Side-chain replacements in a nanobody against an Hpt domain protein

The starting design is a 122-residue nanobody (VHH) modelled against a largely helical face of an Hpt domain-containing protein from Hyphomicrobiales. All structures here are computed, and every effect on binding comes from a calculated assessment of the interface rather than from experiment. Residues are numbered sequentially along each chain, without an antibody numbering scheme.

Target sequence: MSGPTSGSIHNRFRKRCRREHDWIDELINRNEPLSSDEEAELILRVHSLAGAGGTFGYPEISERALRTEQVMRETSCTGPESREAVEALLQALEAAAEE

Starting nanobody: QVQLVESGGGLVQAGGSLRLSCAASGLTVIPLAMGWFRQAPGKEREFVAAINFLGNTKYADSVKGRFTISRDNSKNTQYLQMNSLKPEDTAVYYCAADLFGDDAKESEYLYWGQGTQVTVSS

Modelled complex:
């Protein structure tokens, strides 16, 4: 029969953006270091968003996720450059979630 | 176009093993969830196993300890190792993938393969 509708896909991507936004925001704003498992999960989620943004018509999400992943791998997940990149990514995720 | 292609099905004697593979093509993103479902003749499709992009797994009670799901993100492929097979495992096995949920329910999976027959003779 039929696959998912265009509206269903869009709604599911918006829901994913909200979930990812909230998870990342909570993680970066707590007053504790990240475990190595948490760092790996963060990088995996950011990497996944980089691919998904462009696929679903949100190039800002892909661009900011790619930058975030690059900075995290080159420096650290919670350093000042990474925090700046994460904040930009969070803004794009929030914008997509609220459409 | 996204396509999921199952392979590895066939006929096996009870107590035997099979390894199913599901290769995804046309995906530009890593699926957040991949899974296997099965449907025996005259029965509703049922959950078998799932694995998310972090490697966390879930199994139906009927297969725990006998089946193992794994994935290779570099190949966009998932595997189902089926050991100690029983006649009641006979079914068409379907590969499924979802892009949005990392703990997706059956109704949320976006992409489905056409199925591969597994027949376990007594």
């Amino acid at each position: 029969m039929s696959g998912p509708t265009s509206g269903s896909i869009h709604n599911r991507f918006r829901k994913r953006c909200r979930r990812e936004h909230d998870w990342i925001d909570e993680l970066i704003n707590r007053n504790e270091p990240l475990s190595s498992d948490e760092e790996a999960e963060l990088i995996l989620r950011v990497h996944s968003l980089a691919g998904a943004g462009g696929t679903f018509g949100y190039p800002e999400i892909s661009e900011r996720a790619l930058r975030t992943e690059q900075v995290m791998r080159e420096t650290s997940c919670t350093g000042p450059e990474s925090r700046e990149a994460v904040e930009a990514l969070l803004q794009a995720l929030e914008a997509a979630a609220e459409e | 176009q996204v396509q999921l292609v199952e392979s590895g099905g066939g006929l096996v004697q009870a107590g035997g093993s099979l390894r199913l593979s599901c290769a995804a093509s046309g995906l530009t993103v890593i699926p957040l969830a991949m899974g296997w479902f099965r449907q025996a003749p005259g029965k509703e499709r049922e959950f078998v196993a799932a694995i998310n992009f972090l490697g966390n797994t879930k199994y139906a009670d009927s297969v725990k300890g006998r089946f193992t799901i794994s994935r290779d993100n570099s190949k966009n492929t998932q595997y189902l190792q089926m050991n100690s097979l029983k006649p009641e495992d006979t079914a068409v096995y379907y590969c499924a993938a979802d892009l949005f949920g990392d703990d997706a329910k059956e109704s949320e999976y976006l992409y489905w393969g056409q199925g591969t027959q597994v027949t376990v003779s007594s």

All three of the nanobody's binding loops meet the target. In CDR1, T28 hydrogen-bonds to target T55, V29 rests on target G51 and A52, and L32 lies against target R16. In CDR2, F53 and L54 together cover target E41, L44 and R45. In CDR3, D98 and E108 engage target R12, while L99 and F100 meet a hydrophobic patch formed by target I9, F13 and F56 and make backbone hydrogen bonds to target R16 and R19. Each trial alters the parent, meaning the best design up to that point, and is compared with it.

Trial 1. L32M and D98N are made together. In the parent, L32 lies against target R16 and D98 forms a salt bridge with target R12. The variant is predicted to bind worse, and the parent is kept. No reliable pose emerges. Asparagine lacks the charge needed for the salt bridge, and methionine is more flexible than leucine, but either replacement could be responsible.

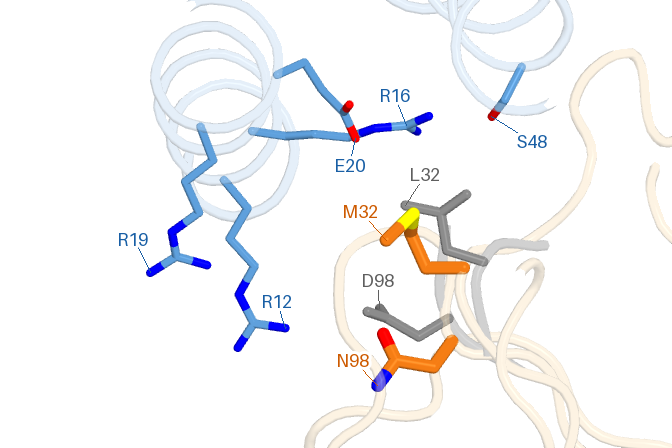
L32M and D98N near target R12, R16 and R19, with old side chains in gray, new ones in orange and target residues in blue. Dashes in these pictures mark polar contacts in a single prediction; only those that persist from model to model count as bonds in the text.

Trial 2. F100L replaces the CDR3 ring that contacts target I9, R12, F13 and F56. The result is a predicted gain, and this variant becomes the parent. Leucine keeps those contacts and the backbone hydrogen bond to target R19, and the nanobody's L110 now reaches target I9. A smaller hydrophobic side chain may let the loop settle more closely on the patch.

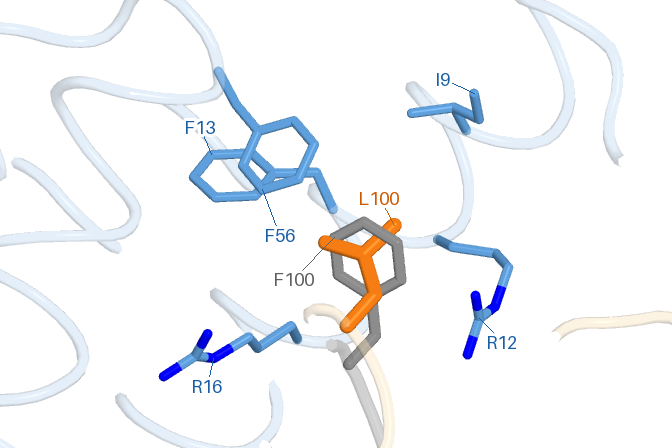
F100L with target I9, R12, F13, R16 and F56.

Trial 3. D102E lengthens an acidic CDR3 side chain that has no consistent contact with the target. The replacement is computed to be favorable and is carried forward. E102 forms salt bridges with target R19 and R45. The extra methylene group probably brings the carboxylate within reach of these arginines, outweighing its nearness to the like charge of target E20.

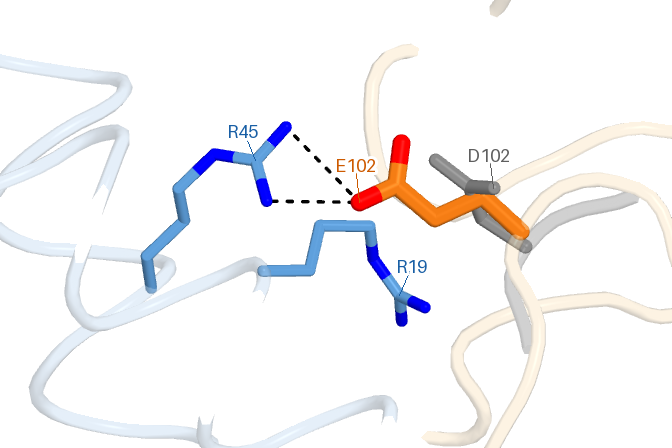
D102E with target R19 and R45.

Trial 4. L32D and D98E alter the leucine against target R16 and the aspartate paired with target R12. The variant falls far behind in the prediction and is set aside. It has no dependable pose. Although acids might seem suited to these arginines, one replacement removes a hydrophobic surface and the other repositions an existing charge; their effects cannot be separated.

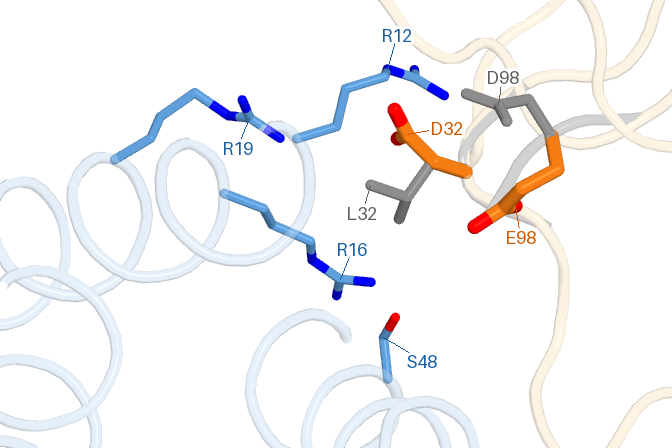
L32D and D98E, laid onto the parent's pose, near target R12, R16 and R19.

Trial 5. A104R replaces a CDR3 alanine that only grazes target R12. It is predicted to weaken binding greatly, so the alanine stays. The new arginine finds no lasting partner. Repulsion from this arginine-rich face is a plausible cause, though the contacts do not show it directly.

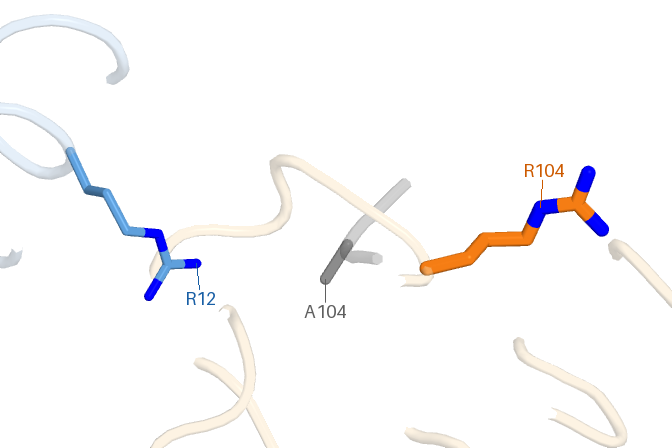
A104R with target R12.

Trial 6. F53Y adds a hydroxyl to the CDR2 ring that lies on target L44 and R45. A large predicted loss follows, and the parent stands. Tyrosine keeps that packing, touches target S48 and hydrogen-bonds to target E20, so the contacts alone do not explain the result. The hydroxyl may cost more to remove from water than it recovers at the interface.

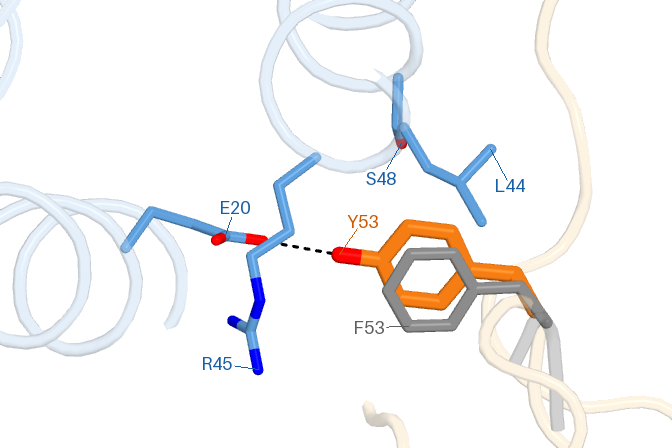
F53Y with target E20, L44, R45 and S48.

Trial 7. E108W replaces a CDR3 glutamate that meets target R12 through packing, a salt bridge and a backbone hydrogen bond. The variant is predicted to bind far worse and is dropped. Its position on the target is uncertain. Loss of the negative charge beside the arginine is a likely cause, perhaps compounded by the bulky indole.

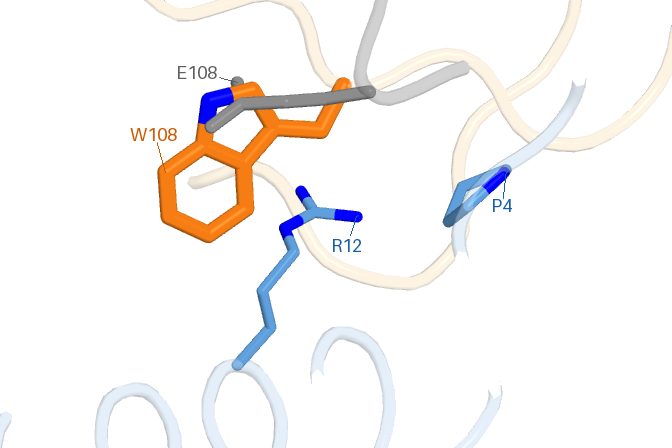
E108W, laid onto the parent's pose, with target P4 and R12.

Trial 8. L32Y alone replaces the leucine lying against target R16. This is computed to be strongly unfavorable, and leucine is retained. Again the model cannot place the nanobody reliably. Since no other replacement is involved, position 32 is itself sensitive, possibly because leucine's size and shape fit the space beside the arginine.

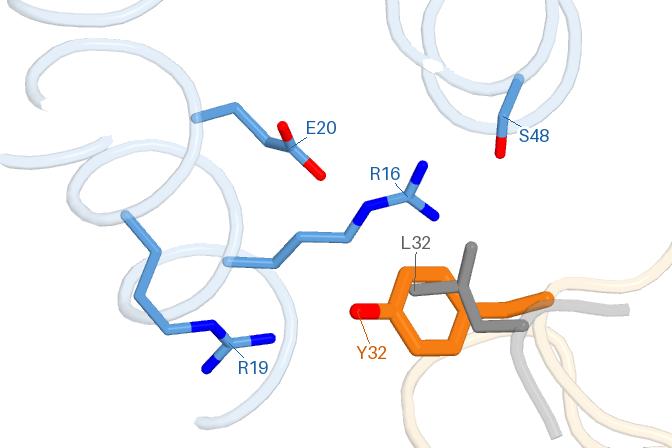
L32Y with target R16, R19, E20 and S48.

Trial 9. F53Y, at the ring on target L44 and R45, is combined with S107W, at a CDR3 serine that brushes target P4. The pair comes out far behind in the prediction, and neither is adopted. Y53 still lies on target L44 and R45, now without the hydrogen bond, while W107 only skims target G3 and P4. F53Y alone gave a large predicted loss, so little can be concluded about the tryptophan.

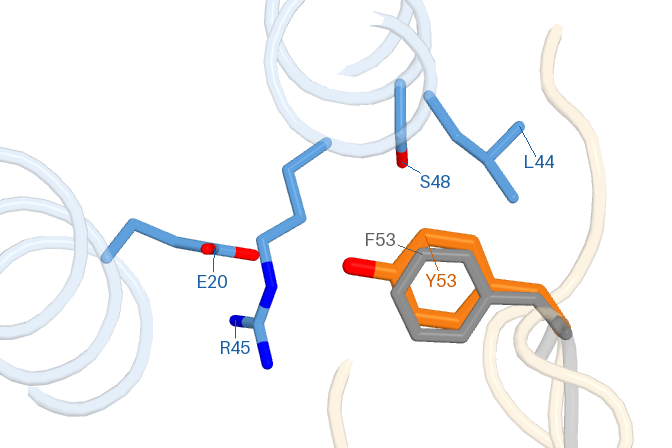
F53Y with target E20, L44, R45 and S48.

Trial 10. I30S replaces a CDR1 isoleucine in light contact with target L44 and S48. It is predicted to weaken binding and is not kept. Serine makes no stable contact, and the pose shifts. The nanobody's L27 gains target F56 and its P31 gains target R16 and G51, but V29, L32 and F53 lose their packing on target G51, R16 and L44, respectively. Isoleucine may help to position the loops despite its modest direct contact.

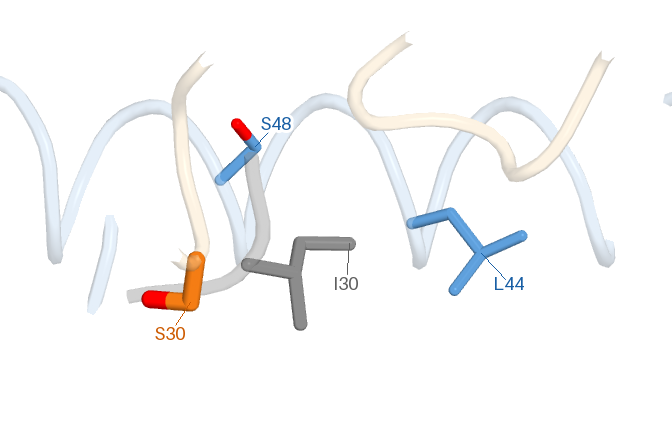
I30S with target L44 and S48.

Trial 11. E102F replaces the glutamate that pairs with target R19 and R45 and sits near target E20. The predicted loss is large, and glutamate remains. No trustworthy pose is found. A neutral ring cannot form salt bridges, which supports the inference that this site favors a negative charge with sufficient reach.

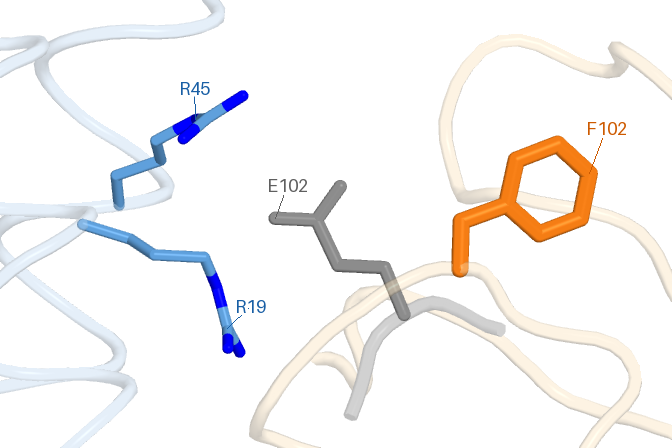
E102F with target R19 and R45.

Trial 12. E108R reverses the charge of the glutamate that lies against target R12 and forms a salt bridge with it. The variant is predicted to bind much worse, leaving the parent unchanged. The packing and backbone hydrogen bond survive, but the salt bridge is gone. Together with E108W, this suggests that the acidic group matters beyond simple contact.

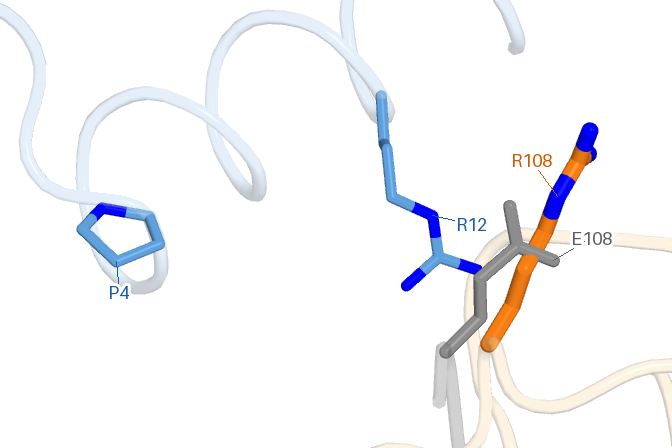
E108R with target P4 and R12.

Trial 13. Y109I replaces a CDR3 tyrosine that has only a glancing contact with target P4. It comes out behind in the prediction, so tyrosine stays. Isoleucine touches target P4 just as lightly, and the contacts offer no explanation. The ring may instead support the loop's own conformation.

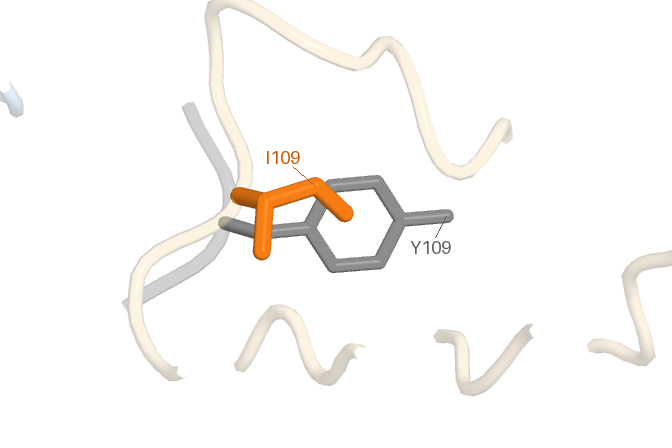
Y109I, with no target residue close enough to be drawn.

Trial 14. V29A and G101S are made together. V29, in CDR1, rests on target G51, and G101, in CDR3, lies at the fringe of target R12 and R19. The pair is predicted to strengthen binding and gives the new parent. A29 still rests on target G51, and S101 hydrogen-bonds to target R12. Elsewhere, T28 regains its hydrogen bond to target T55, and L110 reaches target F56. Closer seating of CDR1 and the serine's new bond could both contribute, but neither replacement is tested alone.

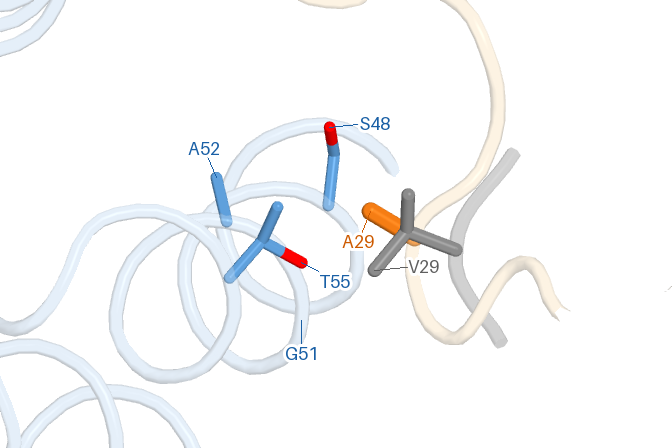
V29A with target S48, G51, A52 and T55.

Trial 15. L100A shortens the leucine that now contacts target R12, F13 and F56. The replacement is computed to be highly unfavorable and is discarded. Alanine keeps the contact with target R12 and the backbone bond to target R19, but no longer reaches either phenylalanine. A new contact between A29 and target A52 does not compensate. Leaving the hydrophobic patch uncovered is the likely cost.

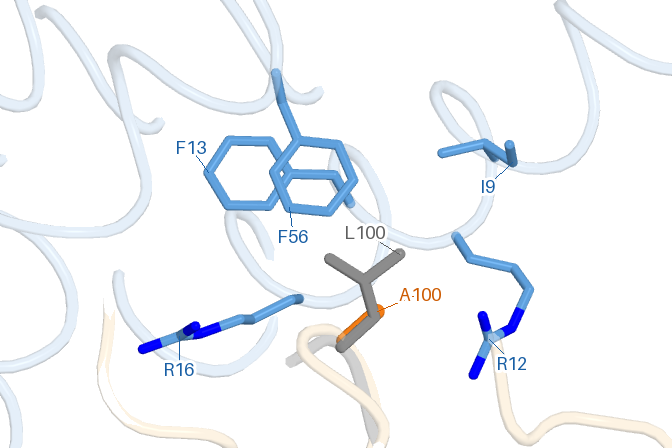
L100A with target I9, R12, F13, R16 and F56.

Trial 16. L100D puts an acid in place of the same leucine on target R12, F13 and F56. The prediction shows a large loss, and leucine is kept. Aspartate retains those contacts and forms a salt bridge with target R16, while A29 gains target A52. However, S101 loses its hydrogen bond to target R12, E108 its packing on that arginine, and L110 its contact with target F56. Burying a charge against aromatic rings probably costs more than the salt bridge returns.

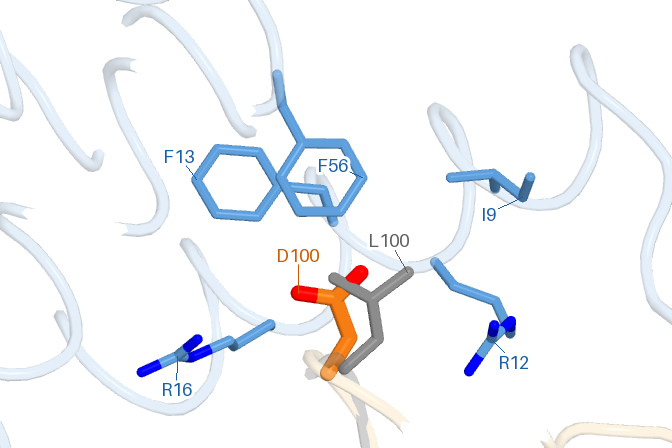
L100D with target I9, R12, F13, R16 and F56.

Trial 17. E108D shortens the glutamate that, in this parent, lies against target R12 and makes a backbone hydrogen bond to it. Predicted binding is essentially unchanged, and the parent is retained. Aspartate preserves both interactions. Set beside the tryptophan and arginine variants, this suggests that negative charge matters more here than exact length.

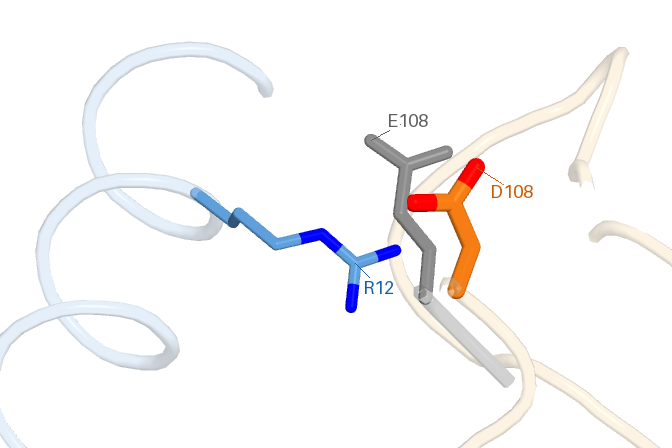
E108D with target R12.

Trial 18. L54W enlarges the CDR2 leucine on target E41, and E102D shortens the glutamate paired with target R45. The combination is predicted to bind far worse and is not carried forward. W54 contacts target E41 and R45, and L100 gains target I9. D102 has no persistent contact, F53 loses target R45, and S101 loses its bond to target R12. Undoing trial 3 probably contributes, and tryptophan may displace F53, but their shares are unknown.

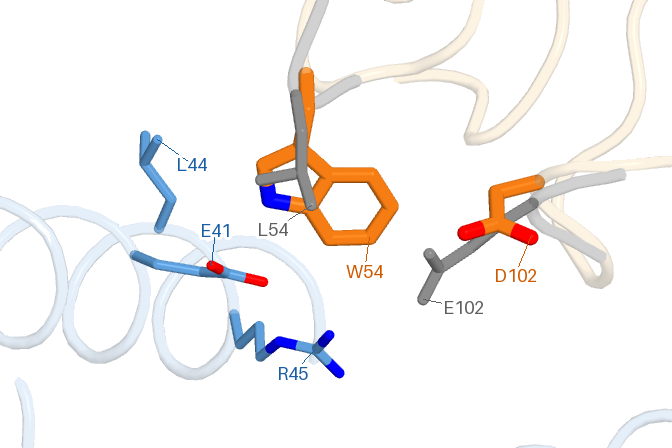
L54W and E102D with target E41, L44 and R45.

Trial 19. L110H replaces the CDR3 leucine that contacts target P4, I9 and F56. The result is a predicted loss, so leucine stays. Histidine keeps only a faint touch on target P4, although L100 picks up target I9 and R16. The more polar ring seems a poorer match for this hydrophobic surface.

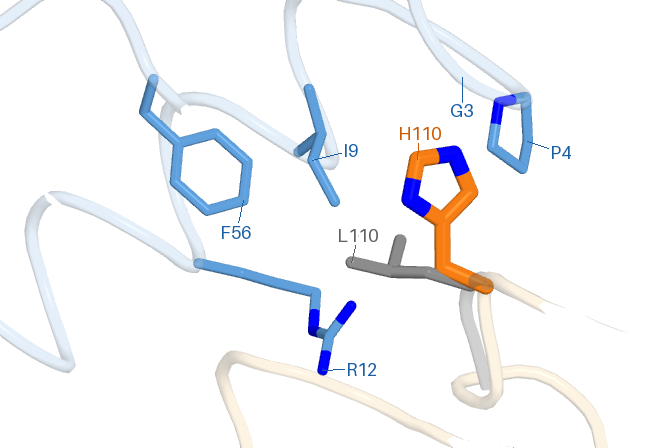
L110H with target G3, P4, I9, R12 and F56.

The best design overall is that of trial 14, carrying V29A, F100L, G101S and D102E. It is predicted to bind far better than the starting nanobody, and its interface is modelled with confidence.

Final nanobody: QVQLVESGGGLVQAGGSLRLSCAASGLTAIPLAMGWFRQAPGKEREFVAAINFLGNTKYADSVKGRFTISRDNSKNTQYLQMNSLKPEDTAVYYCAADLLSEDAKESEYLYWGQGTQVTVSS

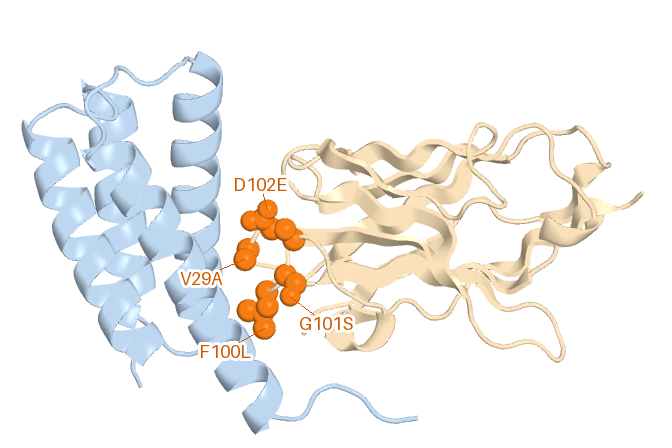
The whole final complex, with the target in pale blue, the nanobody in pale orange and side chains that differ from the start as orange spheres.

The predictions favor a binder that covers the target's hydrophobic patch and complements the arginines around it. Nanobody L99, L100 and L110 carry the contact with target I9, F13 and F56. Leucine is the best residue tried at position 100, and it outperforms histidine at 110. Target R12 is met by D98, the hydrogen-bonding S101 and either acid at 108, while position 102 favors glutamate, long enough to reach target R45. In the other loops, the predictions support keeping I30, L32 against target R16, and F53 on target L44 and R45. T28 bonds to target T55, and alanine suffices at 29, though its benefit and that of S101 are seen only jointly.

The predictions disfavor added positive charge near target R12, aromatic replacements at 32, 102 and 108, a hydroxyl on the ring at 53, and a very small or acidic side chain at 100. Even lightly contacting residues such as I30 and Y109 merit caution, and a new hydrogen bond or salt bridge is no assurance of better predicted binding when it places a polar group on a hydrophobic surface.